Client: The surface my nanobody covers is a patch of strands and neighboring loops on a DUF4402 domain-containing protein from Sphingomonas.

The target sequence is: MPRRFITSCPRTCVGAATVLCALLASTSASATAVAGAASVTIVAPVIAREEAPLAFGSIDSSSSGVVLTVNPDGTTRCSRAASCTGRASPAIFALTGTAGERVGVTVTDHATLSSAAGDSLQVALTLGSPQLDLIAGKARVAIGGEIIVPAGQAPGGYHGAFHVDVDYQ

The starting nanobody is: EVQLVESGGGLVQPGGSLRLSCAASGGTFRILSMGWFRQAPGKEREFVAAILMGLGSTAYADSVKGRFTISADNSKNTAYLQMNSLKPEDTAVYYCAKSTGGPDWDWGQGTLVTVSS

Predicted structure:
């Protein structure tokens, strides 16, 4: 902030400088100075790493169709409990970025799982939280899903992928 | 809590048809699937049919496959169960259900279907 100026004669040259140095000492300017502030935050890119896949375990649909829900909090719900076995668990992504920042998360609505034989199943995806704080630069996002398996679905391993988008808010 | 509005039950002769409908009201959340379970006297509730909202993937209990058809109107959050070739064994209270990713199914109050001469 500029302070009140004391204007002085900057030159040495002329002996009659008395007139010039009489000066400006009569600075009647009561300038008001106000400090302004500026800031910027430069963020690190958000890095996402899959720690666990979305898994539906094993489903027996030989006698009936089955609906299995895997919630982002890890709880599950099966339309016929005896048909749903093995480990069912949500996908977990570890996020790393600038501490103290907030990120928004989106996931595609559906995914297709396919077998080696070319059979397919559809999954509706769910998101645990659409916004997360990066505590110490870290967060975890959980993604659940619901699968509907028709009666008599072809046996085999079914696999697929989905997309997760993460952006600073 | 979102309410399910069910309709379409009743008494019908064997070989006849009924159409159940179930409309979800009052919510702004995404519905993952809708479907029906049924409970006959003295039996446990059993899965009948479900449909994945959006893409329309379906699943049926083996006992109703080929006779029942589930469909949905996604813009109205409404599911329909067309029940054809009804048998006395289909007599039950039919409960509409929806899934929104919560810990439990959201249940309707039930619709009685009686198949009898």
């Amino acid at each position: 902030m500029p302070r009140r100026f004391i204007t002085s004669c900057p030159r040495t040259c002329v002996g009659a400088a008395t007139v010039l140095c009489a000066l400006l000492a009569s600075t009647s300017a009561s300038a008001t100075a106000v400090a302004g502030a500026a800031s910027v935050t430069i963020v690190a890119p958000v890095i996402a790493r899959e720690e666990a896949p979305l898994a539906f375990g094993s489903i027996d649909s030989s006698s009936s169709g089955v609906v299995l829900t895997v919630n982002p909090d890890g709880t599950t719900r099966c339309s016929r409990a005896a048909s749903c076995t093995g480990r069912a668990s949500p996908a977990i992504f570890a996020l790393t970025g600038t501490a103290g920042e907030r990120v928004g998360v989106t996931v595609t609505d559906h995914a297709t799982l396919s077998s080696a034989a070319g059979d397919s199943l559809q999954v509706a995806l769910t998101l645990g939280s659409p916004q997360l704080d990066l505590i110490a630069g870290k967060a975890r996002v959980a993604i659940g899903g619901e699968i509907i398996v028709p009666a008599g679905q072809a046996p085999g391993g079914y696999h697929g992928a989905f997309h997760v988008d993460v952006d600073y808010q | 809590e979102v309410q399910l509005v069910e309709s379409g039950g009743g008494l019908v002769q064997p070989g006849g048809s009924l159409r159940l409908s179930c409309a979800a009201s009052g919510g702004t959340f995404r519905i993952l699937s809708m479907g029906w379970f049924r409970q006959a006297p003295g039996k446990e509730r059993e899965f009948v049919a479900a449909i994945l909202m959006g893409l329309g993937s379906t699943a049926y209990a083996d006992s109703v496959k080929g006779r029942f058809t589930i469909s949905a109107d996604n813009s109205k959050n409404t599911a329909y169960l067309q029940m054809n070739s009804l048998k006395p064994e289909d007599t039950a209270v039919y409960y509409c259900a929806k899934s929104t990713g919560g810990p439990d199914w959201d249940w309707g109050q039930g619709t009685l279907v009686t198949v009898s001469s």

Consultant: All structures and outcomes here are model predictions, so experiments might show something different. Numbering runs sequentially along each chain, with no antibody scheme. Every swap is in the nanobody, and each variant is compared with the working design, the best so far.

Client: Take L32F with G102S. In CDR1, Leu32 rests against the target's Ala124, Thr126 and Glu146. In CDR3, the Gly102 backbone hydrogen-bonds to the target's Asn71 and Arg77. Does the pair improve or worsen binding?

Consultant: It worsens predicted binding sharply. Phe32 loses the Glu146 contact and Ser102 the Asn71 bond, although the binder's Pro103 gains a backbone bond to Arg77. The ring may fit poorly, or the loop may need glycine's flexibility.

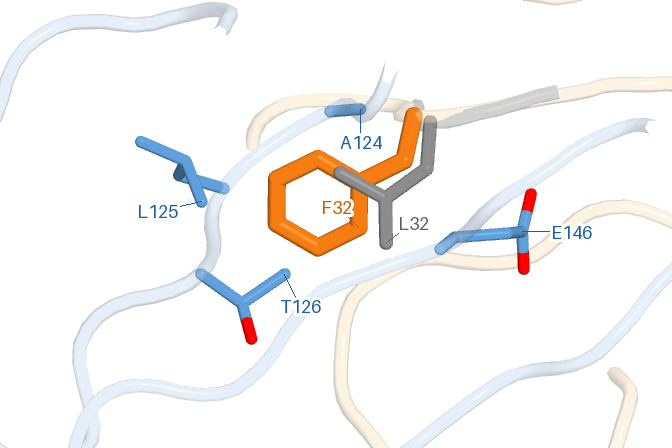
L32F beside the target's Ala124, Leu125, Thr126 and Glu146, with the old side chain gray, the new one orange and target residues blue. Throughout, dashed lines are the polar contacts of just the one model drawn; a bond that most other predictions lack is treated as absent in the text.

Client: Does binding rise with L32T and G102M, replacing the same residues?

Consultant: No, it is predicted to fall. Thr32 keeps Ala124 and hydrogen-bonds to Glu146, but leaves Thr126. Met102 only grazes Asn71 and Arg77, while Pro103 again bonds to Arg77. The new bonds apparently cannot repay the lost contacts.

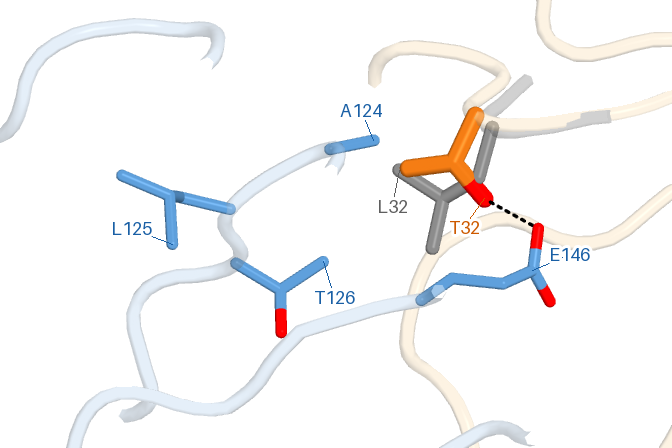
L32T with the target's Ala124, Leu125, Thr126 and Glu146.

Client: Ser33 in CDR1 hydrogen-bonds to the target's Glu146, and Ile51 in CDR2 brushes its Ile148. Which binds more tightly, the S33E and I51L variant or the working design?

Consultant: The working design, by a wide predicted margin. The variant has no reliable placement on the target. Glu33 would put an acid beside an acid, plausibly trading a hydrogen bond for repulsion.

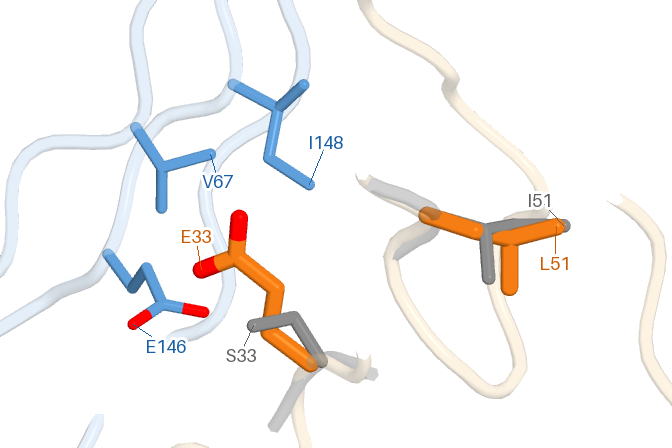
S33E and I51L laid onto the earlier design's pose, near the target's Val67, Glu146 and Ile148.

Client: Ser57 in CDR2 skims the target's Gln122 and Ile148, while Ser99 in CDR3 hydrogen-bonds to its Arg77 and Glu146. Do S57I and S99H bring stronger binding?

Consultant: No, modelled binding weakens greatly, and the pose becomes uncertain. A small hydroxyl can donate and accept hydrogen bonds between opposite charges. Histidine may be too bulky for that job, though Ile57 could also contribute.

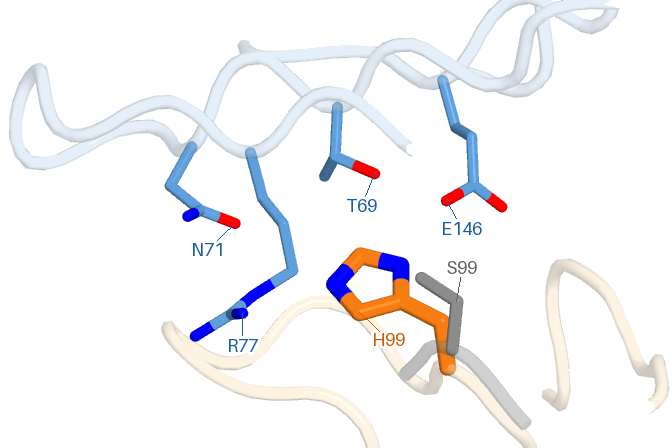
S99H among the target's Thr69, Asn71, Arg77 and Glu146.

Client: What's the verdict on S33D with G101K? Ser33 bonds to Glu146, and Gly101 in CDR3 lies at the fringe of the target's Asn71 and Arg77.

Consultant: Unfavorable: much weaker predicted binding, with no dependable pose. Both swaps could bring like charges together, Asp33 near Glu146 and Lys101 near Arg77.

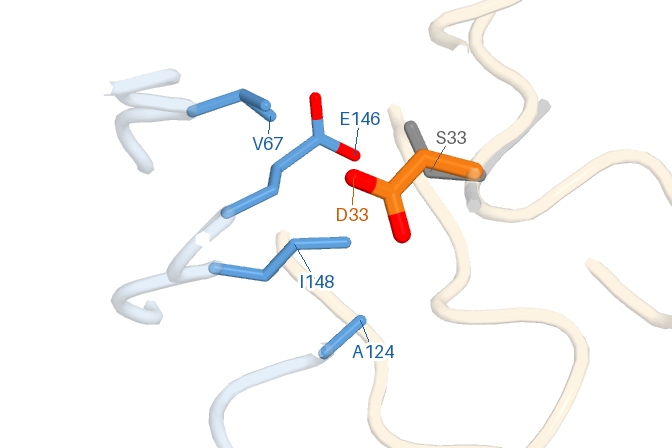
S33D laid onto the earlier design's pose, with the target's Val67, Ala124, Glu146 and Ile148.

Client: Is L32Y with S33N a gain or a loss, in your view? Both original residues meet the target's Glu146, and Leu32 also covers Ala124 and Thr126.

Consultant: Seemingly a large loss, as predicted binding goes. No convincing complex emerges. Neither newcomer is charged, but both are larger, so crowding is a possible cause.

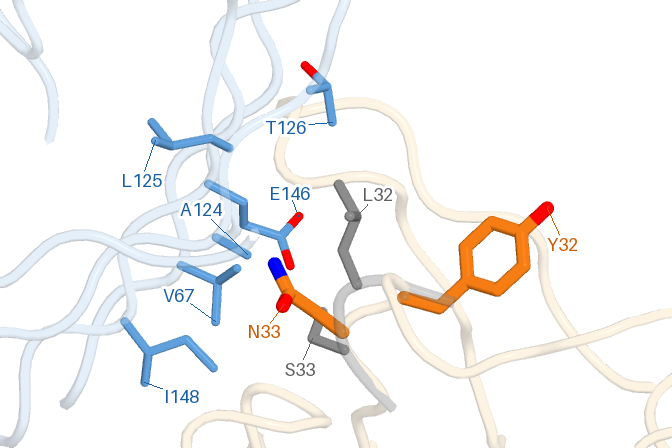
L32Y and S33N laid onto the earlier design's pose, with the target's Val67, Ala124, Leu125, Thr126, Glu146 and Ile148.

Client: Now L32F with L52T. Leu32 has those same contacts, and Leu52 in CDR2 lies against the target's Gln122, Ala124 and Ile148. Better or worse binding?

Consultant: Far worse in the prediction, with no settled pose. Threonine may be too short to cover leucine's patch, but Phe32 has already appeared in a poor variant, so either could be responsible.

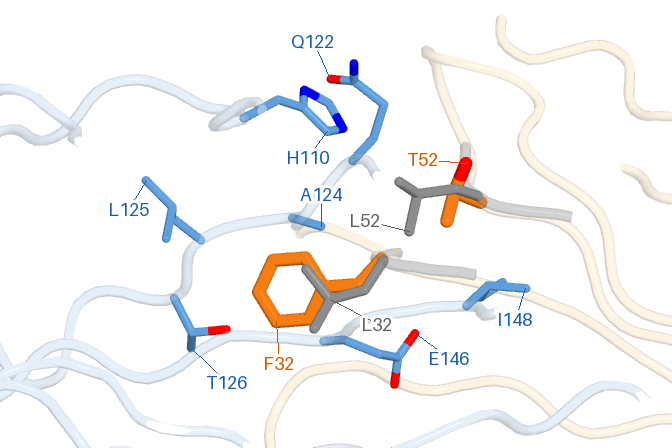
L32F and L52T with the target's His110, Gln122, Ala124, Leu125, Thr126, Glu146 and Ile148.

Client: Does binding rise after I51M and S99I? Ile51 just reaches the target's Ile148, and Ser99 links Arg77 with Glu146.

Consultant: No, computed binding falls steeply, and the placement is doubtful. Isoleucine's side chain cannot hydrogen-bond to either charged partner. Like histidine, it is also bigger than serine, which suggests a tight, polar spot.

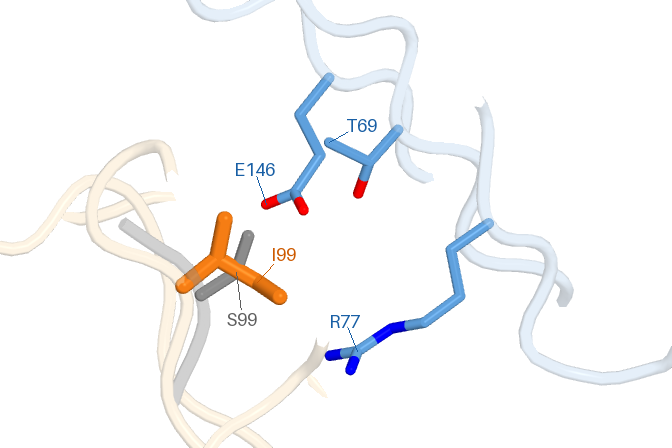
S99I beside the target's Thr69, Arg77 and Glu146.

Client: Compare I51Y plus L52E with the working design. Ile51 brushes the target's Ile148, and Leu52 covers Gln122, Ala124 and Ile148. Which binds more tightly?

Consultant: The variant is predicted to, and it becomes the working design. Glu52 hydrogen-bonds to the target's His110 and lies against both it and Ile148. Tyr51 still only brushes Ile148, and the binder's Leu32 loses Ala124. Glutamate probably helps by pairing a carbon stem for packing with a polar tip, although the two swaps aren't separated.

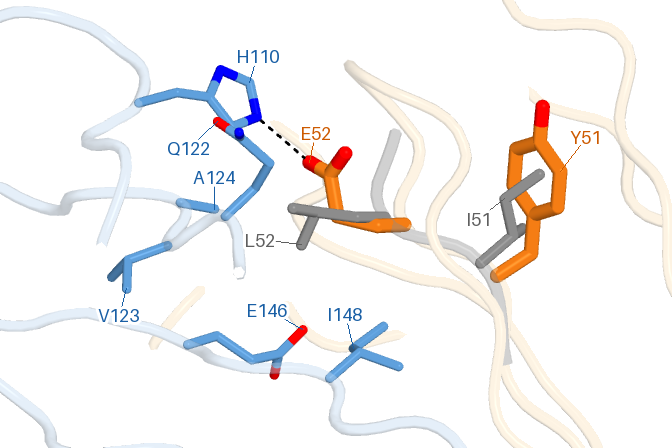
L52E and I51Y with the target's His110, Gln122, Val123, Ala124, Glu146 and Ile148.

Client: Arg30 in CDR1 lies against the target's Asp109, forms a salt bridge with it, and hydrogen-bonds to the backbones of Asp109 and Leu125. Pro103 in CDR3 grazes the target's Asn71, Thr75 and Arg77. Do R30V and P103N strengthen binding?

Consultant: No, expected binding is much weaker, and no trustworthy pose remains. Valine lacks arginine's reach, charge and hydrogen-bond donors. Removing proline might also loosen CDR3.

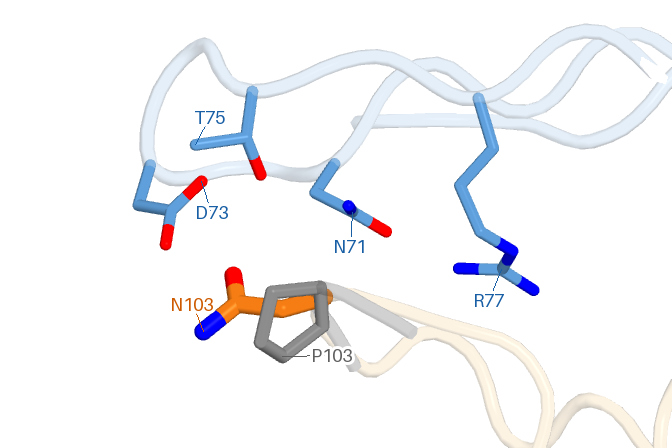
P103N laid onto the earlier design's pose, near the target's Asn71, Asp73, Thr75 and Arg77.

Client: What's the verdict on S33V with S57Q? Ser33 bonds to the target's Glu146, and Ser57 skims Gln122 and Ile148.

Consultant: Unfavorable: predicted binding drops a long way, with the pose unresolved. Valine has no hydroxyl to offer Glu146. Acidic, amide and hydrophobic replacements for Ser33 all fare badly, hinting that both its size and its hydroxyl matter, though each comes with a second swap.

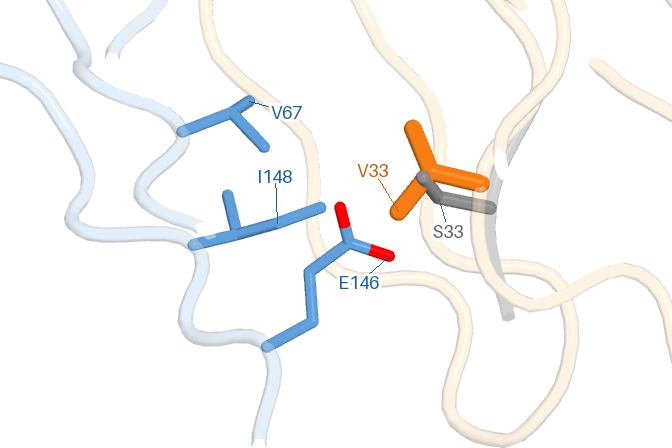
S33V beside the target's Val67, Glu146 and Ile148.

Client: Is Y51S with E52R a gain or a loss? Tyr51 brushes the target's Ile148, while Glu52 bonds to His110 and rests on it and Ile148.

Consultant: Seemingly a gain in predicted binding, so both swaps enter the working design. Arg52 gives up His110 and lies along the target's Ala124, Glu146 and Ile148, with a salt bridge to Glu146 and a hydrogen bond to its backbone. Ser51 stays marginal. Opposite charges appear in successive gains at position 52, so the likely common thread is a long side chain whose tip finds a polar partner.

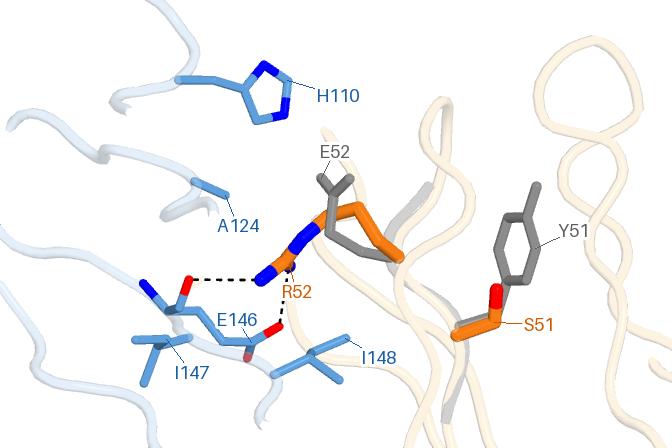
E52R and Y51S with the target's His110, Ala124, Glu146, Ile147 and Ile148.

Client: Ser57 now sits against the target's Ile148, and Asp104 in CDR3 lightly contacts its Arg77. Do S57P and D104L improve or worsen binding?

Consultant: They worsen it considerably in the model, leaving no credible pose. Proline could distort CDR2, and leucine removes a negative charge near Arg77.

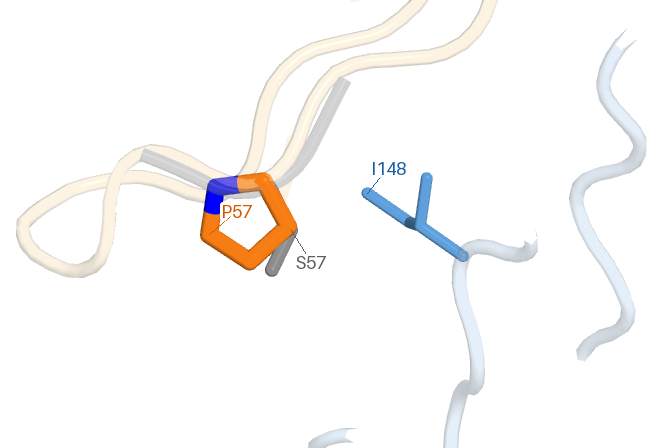
S57P next to the target's Ile148.

Client: Does binding rise with L55V and A59N, both in CDR2? Leu55 leans on the target's His110, and Ala59 on its Gly65.

Consultant: No, the prediction falls heavily, and the placement is unclear. Valine may not reach His110. Asparagine may crowd the spot where the binder's neighboring Tyr60 makes a backbone-to-backbone hydrogen bond with Gly65.

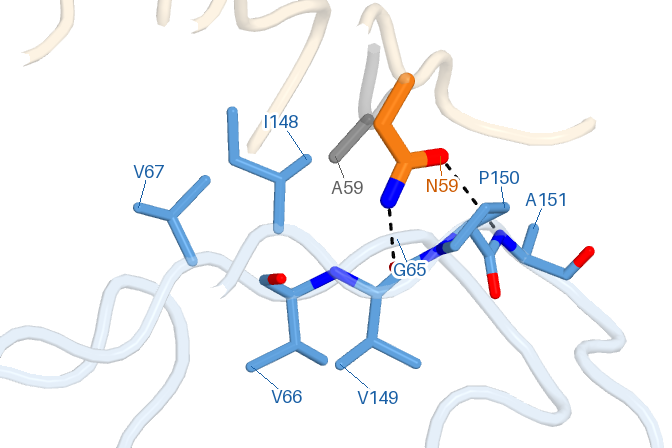
A59N with the target's Gly65, Val66, Val67, Ile148, Val149, Pro150 and Ala151.

Client: Thr58 in CDR2 grazes the target's Ile148 and Pro150, and Gly101 its Asn71 and Arg77. Which binds more tightly, T58I with G101S or the working design?

Consultant: The working design is predicted to, by far. The variant finds no firm pose, which such faint contacts don't explain. With both lysine and serine in poor variants at 101, the loop may depend on glycine's backbone freedom.

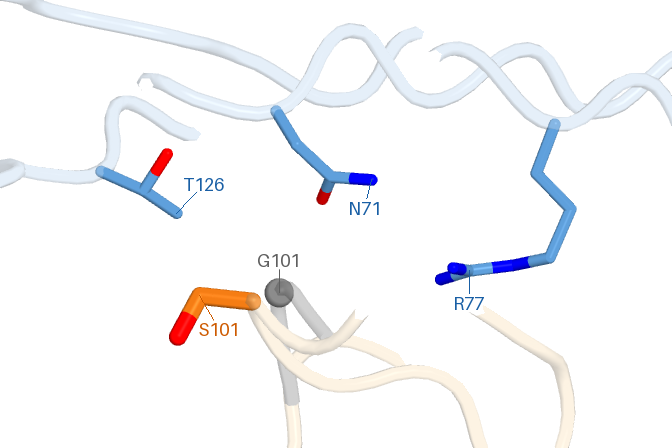
G101S near the target's Asn71, Arg77 and Thr126.

Client: Do S51I and R52F bring stronger binding? Ser51 brushes the target's Ile148, while Arg52 spans Ala124, Glu146 and Ile148 and bonds to Glu146.

Consultant: No, predicted binding weakens greatly. Phe52 spreads over the target's Gln122, Ala124, Glu146, Ile147 and Ile148, but the salt bridge and hydrogen bond vanish. Ile51 stays marginal. The binder's Ser57 also loses its packing on Ile148, and its Asp62 on the target's Ser64. Broad hydrophobic contact apparently cannot replace the polar pairing.

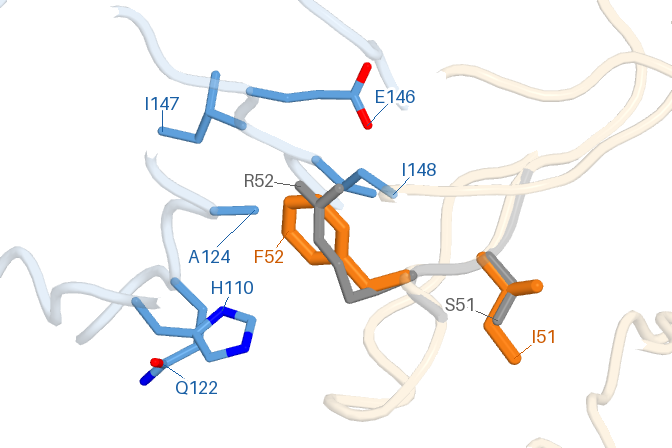
R52F and S51I with the target's His110, Gln122, Ala124, Glu146, Ile147 and Ile148.

Client: Which design is best overall?

Consultant: The one carrying I51S and L52R relative to the start. Its predicted binding is far better than the starting nanobody's, and its interface is modelled with confidence.

Its sequence is: EVQLVESGGGLVQPGGSLRLSCAASGGTFRILSMGWFRQAPGKEREFVAASRMGLGSTAYADSVKGRFTISADNSKNTAYLQMNSLKPEDTAVYYCAKSTGGPDWDWGQGTLVTVSS

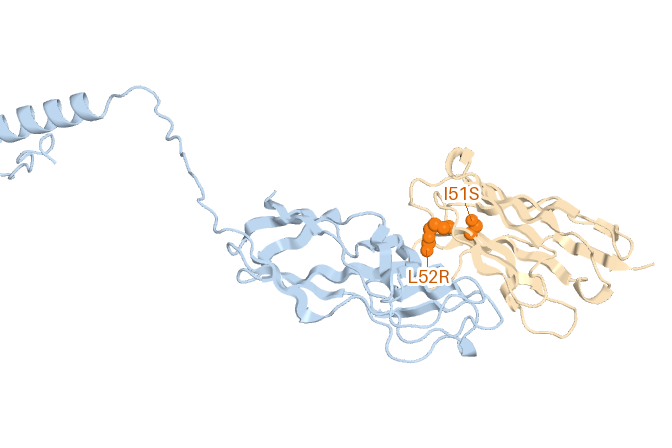
The whole final complex, with the target pale blue, the binder pale orange and the side chains that differ from the start as orange spheres.

Client: So what does this target want from a binder?

Consultant: The predictions favor polar partners around the target's Glu146: a long, positive Arg52 that also packs on Ala124 and Ile148, and small hydroxyls at binder positions 33 and 99, the latter also bonding to the target's Arg77. They favor keeping Arg30 for the target's Asp109 and Leu125, Leu32 for its Thr126, Leu55 for its His110, and flexible glycines at 101 and 102 by its Asn71 and Arg77.

Small residues seem to suit binder positions 57 and 59, while 51 makes little contact. The binder's Phe47 and Trp105 cover the target's Val67, and its Tyr60 and Asp62 hold the loop from Ser63 to Gly65, though none of those four is varied.

The predictions argue against acids at 33, rings at 32, bulk at 99, and a short or purely hydrophobic side chain in place of Arg52. Because every variant carries two swaps, each single-position preference remains an inference.